Designing a minibinder for 8-oxo-dGTP diphosphatase

The target is 8-oxo-dGTP diphosphatase from an Acidobacteriota bacterium.

Target sequence: MTQAEIVVALIVNVEGRFLFQKRHALNPVMPNLWELPGGKKESDETSLEGVKREVLEELGISGLDWEPILPSLEPQQGEGRFLGLYRTRFEGTFITSLSWGWFTAAEALRLQLPDLTRELISDLLPGT

Starting binder sequence: SLKEKIIAVLERVAAEDPAKAPRARELIRKAREFEDLSPSKAWQYLQAMKREGMITEREFEELSRLVAIAAREYYGRLL

Modelled complex:
């Protein structure tokens, strides 16, 4: 039984492209897959605090204005699975040790993606 | 389903508010292009409906709670 509580960041540039990072080829978990910035939510933070923390850790950026893409209903302790999904606009430089790229939703669907990521990006296509 | 609930609200708006009826009918037509609405897409509809004055803040909050509950089940299967 998975107790996964995950936060995910949709970081959008002025061209309407989303930032993706590629997992390291030697990563024991889902190597070489592309994914959106994010990670596990910690028990003592809100989902918004979690996405801010993950983006700062992974990309070295902060001070962004975030909007929720799903209504925030913070999980009770022990309630199992949860997804926090937030969007922000970003113009500037960032620091990462991973391969990265800016992709439209259509371009991203051609990447090797985890199932959750593919579902989230599919919702961003025009006419879906 | 979330799609059925959203269409029902839009149909009420189209019947009761002549000024908003054409836009409500357009949103119904667009929503019907989907077999179902994911929770994130459904919430996009609710946000637009609130922004355009079709539902009150209270109605938006109530429907948003339904979306949040559905999202835990819908996306949780993919985690």
């Amino acid at each position: 039984m998975t107790q996964a509580e995950i936060v995910v960041a949709l970081i959008v540039n002025v061209e309407g492209r989303f930032l993706f990072q590629k997992r390291h080829a030697l990563n024991p978990v889902m190597p070489n897959l592309w994914e959106l910035p994010g990670g596990k939510k910690e028990s003592d933070e809100t989902s918004l605090e979690g996405v801010k923390r993950e983006v700062l850790e992974e990309l070295g950026i902060s001070g962004l204005d975030w909007e929720p893409i799903l209504p925030s209903l913070e999980p009770q302790q022990g309630e199992g699975r949860f997804l926090g999904l937030y969007r922000t606009r970003f113009e500037g430089t960032f620091i990462t040790s991973l391969s990265w790229g800016w992709f439209t939703a259509a371009e991203a669907l051609r990447l090797q993606l985890p199932d959750l990521t593919r579902e989230l990006i599919s919702d961003l296509l025009p006419g879906t | 389903s979330l799609k059925e609930k959203i269409i029902a609200v839009l149909e009420r708006v189209a019947a009761e508010d002549p000024a908003k009826a054409p836009r409500a009918r357009e949103l119904i037509r667009k929503a019907r292009e989907f077999e179902d609405l994911s929770p994130s897409k459904a919430w996009q509809y609710l946000q637009a409906m609130k922004r355009e004055g079709m539902i009150t803040e209270r109605e938006f909050e109530e429907l948003s709670r339904l979306v949040a509950i559905a999202a835990r089940e819908y996306y949780g299967r993919l985690l």

Nothing here is measured: the structures are computed, and every statement about binding is inferred from them.

1. What does F34D+L79I do to the starting binder, our first baseline? It is predicted to be tolerated, with little change in binding. Binder loop residue 34 loses its contact with target G127. At the binder's tip, I79 keeps target I6 but no longer reaches A4 or L116, so these contacts seem dispensable. The baseline stays.

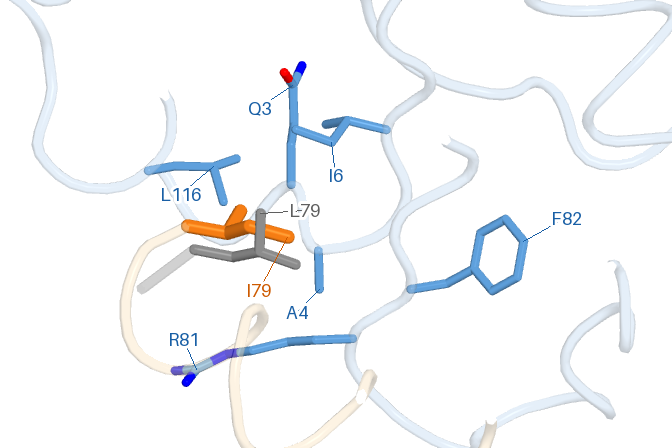
L79I near target A4, I6 and L116, with the old side chain gray, the new one orange and target residues blue. These views use one predicted model apiece and draw its polar contacts as dashes; the description keeps to bonds found in a majority of the models.

2. How does S64D+A68K fare in the binder's fourth helix? It is predicted to be severely damaging. In the baseline, both residues lie against target P71, and A68 also meets target L73. The new design cannot be placed reliably on the target, possibly because charged groups suit this nonpolar patch poorly.

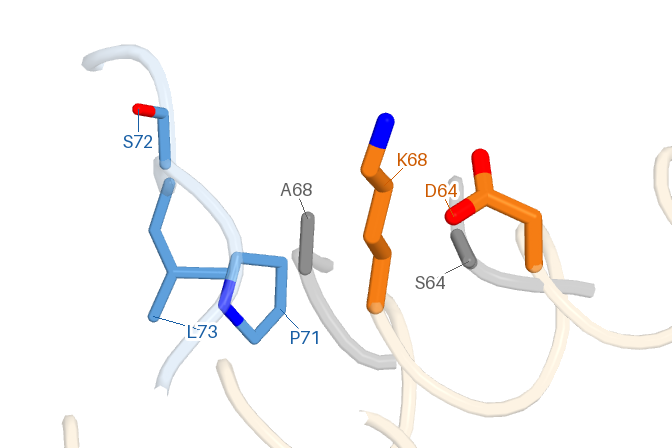
A68K and S64D beside target P71, S72 and L73.

3. What follows from P39N+R72M? The design is predicted to bind more weakly. In the binder's third helix, N39 gains a backbone hydrogen bond to target D123. In the fourth, M72 trades a salt bridge with target E79 for contact with L73, R81 and F82. The new contacts may not repay the lost charge pair.

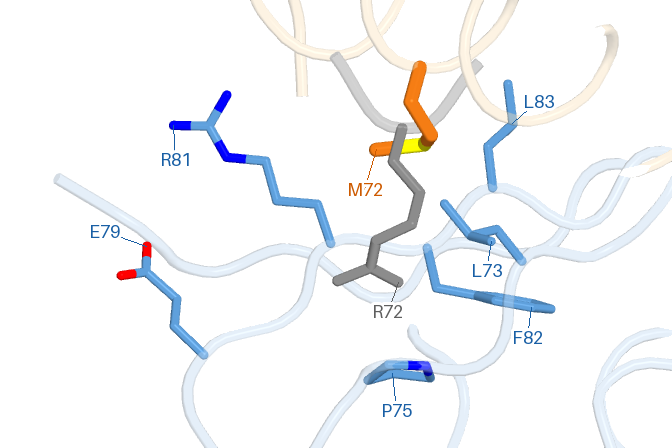
R72M among target L73, E79, R81 and F82.

4. What is the effect of Q44R+Y74R? The pair is predicted to be advantageous and becomes the baseline. Binder Y74, in the fourth helix, hydrogen bonds to target E119, whereas R74 forms salt bridges with both E119 and D123. R44 finds no lasting partner, and binder S38, S40 and K41 lose hydrogen bonds to D123. Matching arginine to the acidic helix is the likely gain, though the mutations are not tested separately.

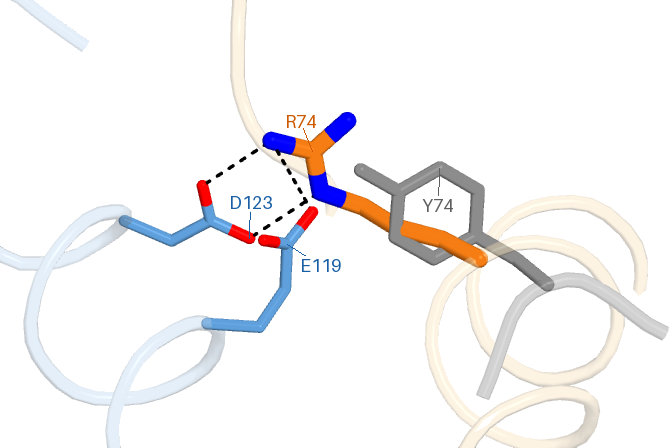
Y74R with target E119 and D123.

5. What happens with P39Y+K41W in the third helix? Binding is predicted to be weaker. Binder Y39 meets target D123, while W41 leaves target T128 for P126 and the L124 backbone. Binder S40 gains hydrogen bonds to D123, but R74 loses its salt bridge there, which may outweigh the additions.

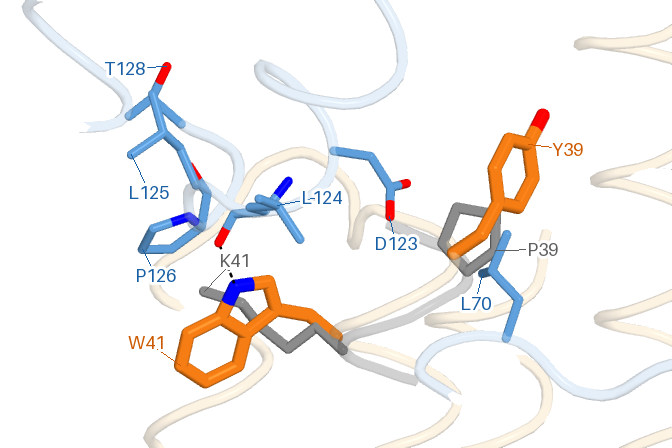
K41W and P39Y near target D123, L124, P126 and T128.

6. Where does S38G+Y75R lead? It is predicted to bind far more weakly, and the model finds no trustworthy arrangement. Baseline loop residue S38 hydrogen bonds to the target's D123 backbone. Binder Y75 sits among target L70, L83, L116 and L120 and also hydrogen bonds to D123. Putting a charge among those leucines is probably the larger cost.

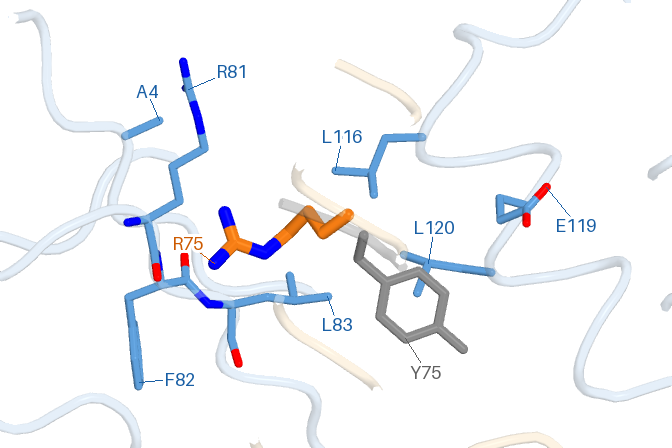
Y75R laid onto the earlier design's pose, near target L83, L116, E119 and L120.

7. What comes of F34Y+S38Y in the loop before the third helix? The design is predicted to bind more weakly. Binder Y34 keeps target T128 but loses G127. Y38 still touches target D123 without the backbone hydrogen bond that serine makes, so the extra bulk appears to buy nothing.

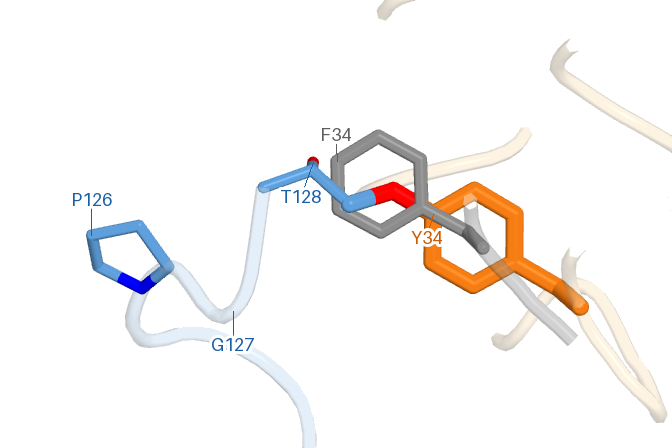
F34Y beside target P126, G127 and T128.

8. How does the binder respond to P39L+R72N+R77K? These mutations are predicted to be damaging. L39, like proline, only grazes target L70. Binder R72 is loosely engaged in this baseline, and N72 gains contacts with target L73, R81 and F82. However, K77 in the terminal loop drops arginine's salt bridge to target E119, and binder A71 and Y75 lose target L70. These losses may dominate.

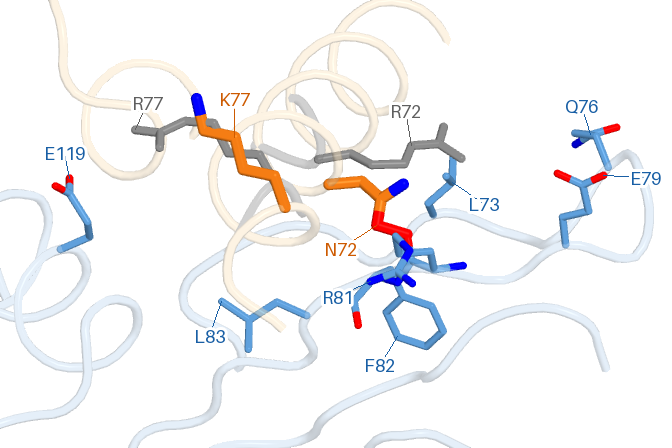
R72N and R77K near target L73, R81, F82 and E119.

9. What does R74G+L78F do? It is predicted to weaken binding greatly, leaving the binder's position uncertain. Glycine cannot make binder R74's salt bridges to target E119 and D123, and it may loosen the helix. Phenylalanine may also fit differently where binder L78 rests against target D115, L116 and E119.

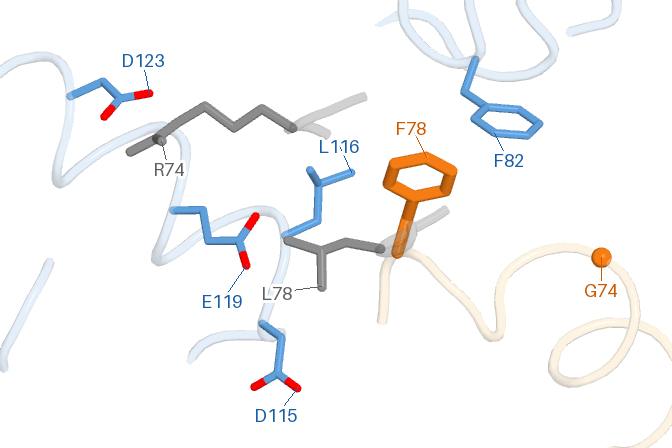
L78F and R74G by target D115, L116, E119 and D123.

10. What about S64A+A68V+L78V? This design is predicted to bind far more weakly, with no dependable model of the complex. The mutations alter both the binder's face against target P71 and L73 and its contact near L116. Valine branches close to the backbone and is shorter than leucine, which could spoil either fit, but no single cause stands out.

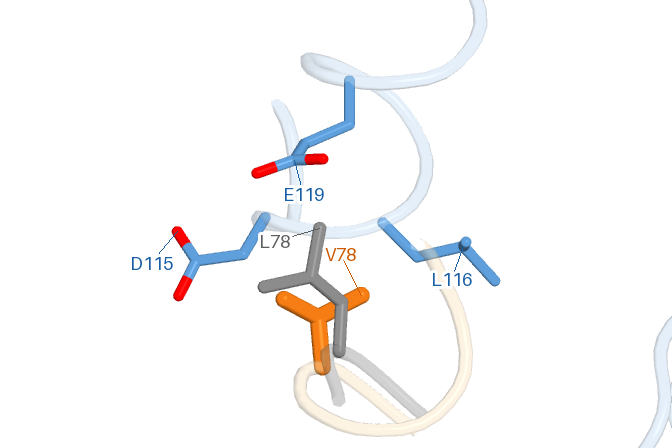
L78V beside target D115, L116 and E119.

11. How does S38L+P39E+K41Y turn out? It is predicted to be very damaging. Binder L38 loses serine's hydrogen bond to the target's D123 backbone, and Y41 swaps a hydrogen bond at target T128 for contact with G127. E39 hardly engages the target but adds negative charge near an acidic region. The contacts only partly explain so large a drop.

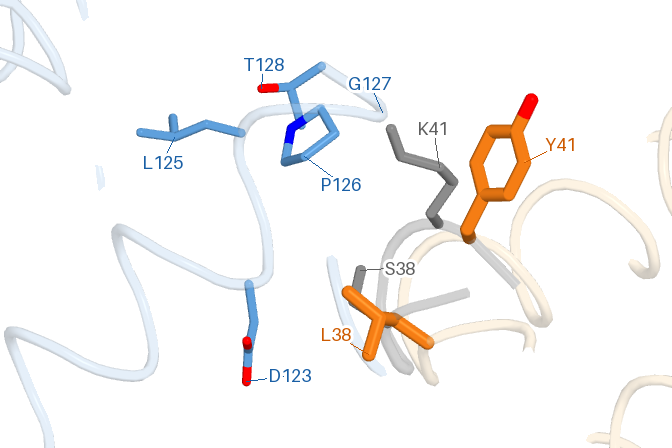
K41Y and S38L near target D123, G127 and T128.

12. What results from G76D+R77F, where the fourth helix ends? Weaker binding is predicted. Binder D76 gains a salt bridge and a backbone hydrogen bond with target R81. F77, however, gives up the salt bridge to target E119, and binder Y75 loses target L70. A new charge pair apparently need not compensate for changes around it.

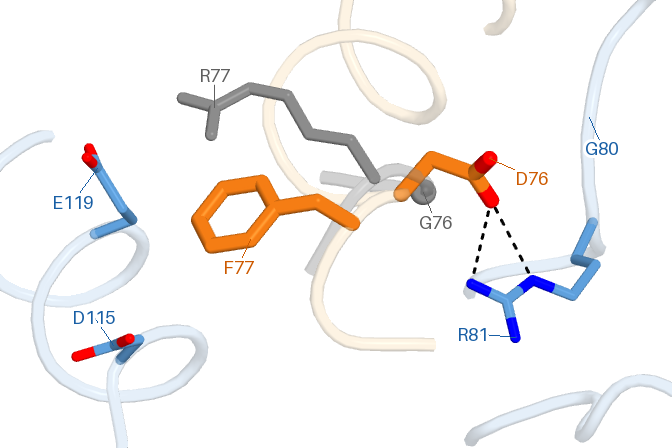
R77F and G76D near target R81 and E119.

13. What is the outcome of A68F+R74D+L78Y? The combination is predicted to be damaging. Binder F68 leaves target P71 and reaches L73, E79 and F82, while Y78 keeps leucine's partners. D74 loses the salt bridges to target E119 and D123 and shares their charge, making it the likeliest cause.

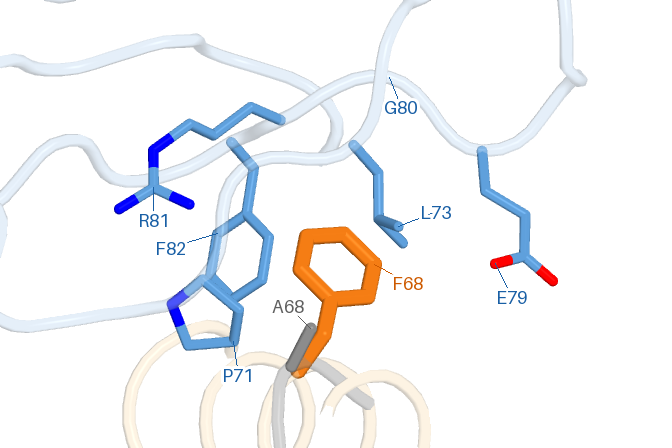
A68F among target P71, L73, E79 and F82.

14. How does A8S+S40I compare? It is predicted to bind more tightly and becomes the baseline. Binder S40 only brushes the target, but I40 settles against target I69, L70, L85 and L124. Residue 8, in the first helix, stays out of the interface, so filling this hydrophobic patch probably explains the gain.

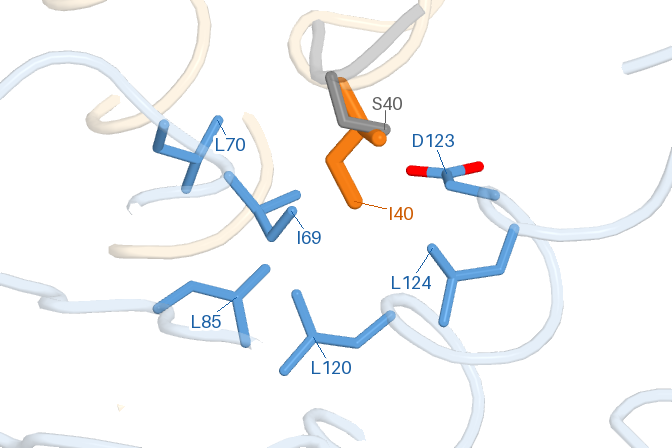
S40I among target I69, L70, L85 and L124.

15. What changes with W43F+I69E? The pair is predicted to be tolerated, binding about as well as the baseline, which stays. In the binder's third helix, F43 covers the same target stretch as tryptophan, P68 through P71, suggesting that either ring serves. Binder residue 69, in the fourth helix, makes no persistent contact in either form.

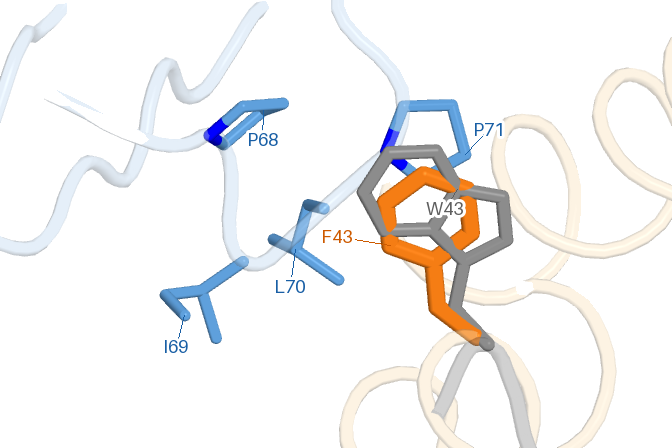
W43F against target P68, I69, L70 and P71.

16. What does K50F+I69E+L79R bring? Tighter binding is predicted, and all three mutations enter the baseline. Binder F50 stays clear of the target, while E69 now meets target P75 and Q77. R79 exchanges leucine's contacts with target A4, I6, R81 and L116 for backbone-to-backbone hydrogen bonds with D115 and L116. Binder R72 and G76 also bond to the target backbone at G80 and R81. Since E69 makes no such contacts in design 15, the gain may reflect a joint rearrangement.

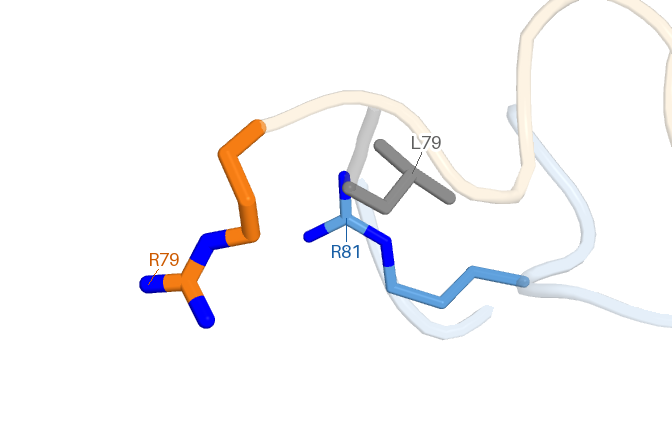
L79R near target R81, with the old binder laid onto the new pose.

17. How does E73D+R77M+L78G fare? It is predicted to bind much more weakly. Binder E73 touches target G78, R77 now pairs with target E79, and L78 meets target R81, D115, L116 and E119. None of the replacements holds a contact, and binder R72 also loses much of its grip. Shorter or uncharged side chains seem to release this end of the binder.

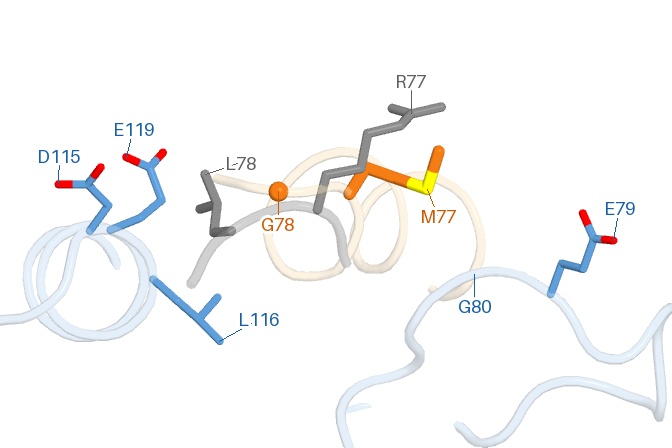
L78G and R77M near target E79, D115, L116 and E119.

18. What happens with I40S+E69I+R79L, which restores three starting residues? The design is predicted to bind more weakly. Binder S40 leaves the hydrophobic patch mostly unfilled, and I69 loses target P75 and Q77. L79 returns to target I6, R81 and L116 without the backbone bonds. This agrees with designs 14 and 16 but does not separate the contributions.

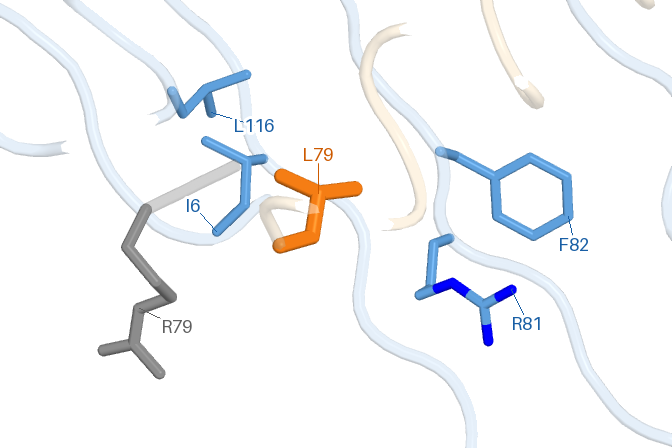
R79L near target I6, R81 and L116, with the old binder laid onto the new pose.

19. What does F34W+E69M do? It is predicted to be damaging. Binder W34 spreads across target P126, G127 and T128, but M69 loses P75 and Q77. Binder G76 and R77 also lose their bonds to target R81 and E79. Holding this target loop may matter more than covering its tail.

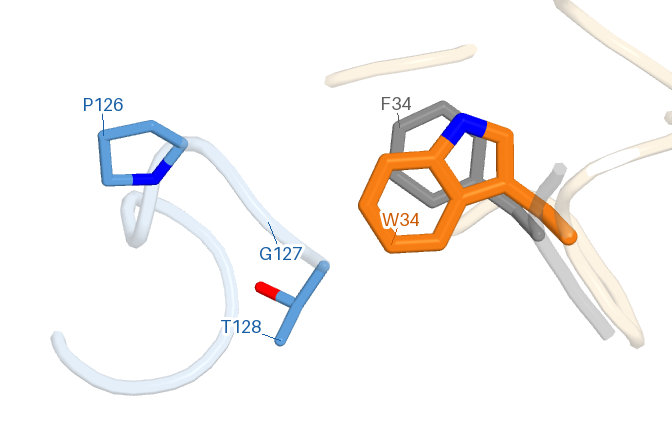
F34W beside target P126, G127 and T128.

The best binder is design 16, which carries A8S+S40I+Q44R+K50F+I69E+Y74R+L79R. It is predicted to bind far more tightly than the start, with a confidently modelled interface.

Final binder sequence: SLKEKIISVLERVAAEDPAKAPRARELIRKAREFEDLSPIKAWRYLQAMFREGMITEREFEELSRLVAEAARERYGRLR

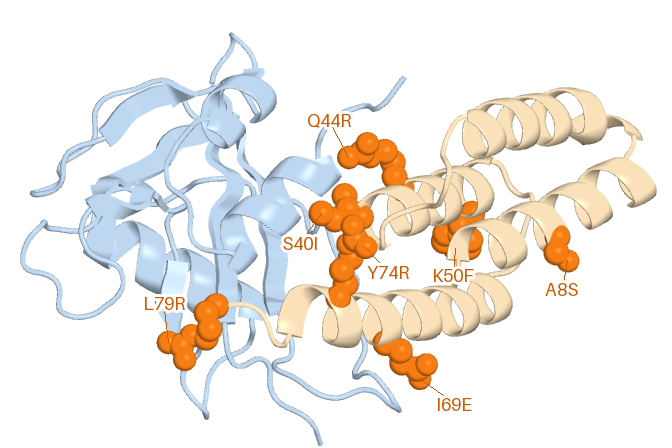
The whole final complex, with the target pale blue, the binder pale orange and side chains that differ from the start as orange spheres.

The predictions favor a binder that covers the target's hydrophobic surface and pairs with its acidic edge, though most evidence comes from combined mutations. They favor isoleucine at binder position 40 against target I69, L70, L85 and L124, an aromatic ring at 43 over target P68 through P71, and Y75 among the target's leucines. Binder R74 supplies the positive charge for target E119 and D123, with L78 alongside at target L116.

Along the target loop from P71 to R81, the predictions favor keeping binder S64 and A68 small and retaining E69, R72, E73, G76 and R77. Binder R79 is part of the favored arrangement, but its contacts run through the backbone. Binder S8, R44 and F50 have no demonstrated benefit, and R44 lies near the like-charged target R87.

The changes to avoid are charges facing target P71 or its leucine cluster, loss of binder R74 or R77, shortening of L78, and added bulk at binder positions 34, 38, 39 and 41. New contacts are a poor guide when established ones are lost to make them.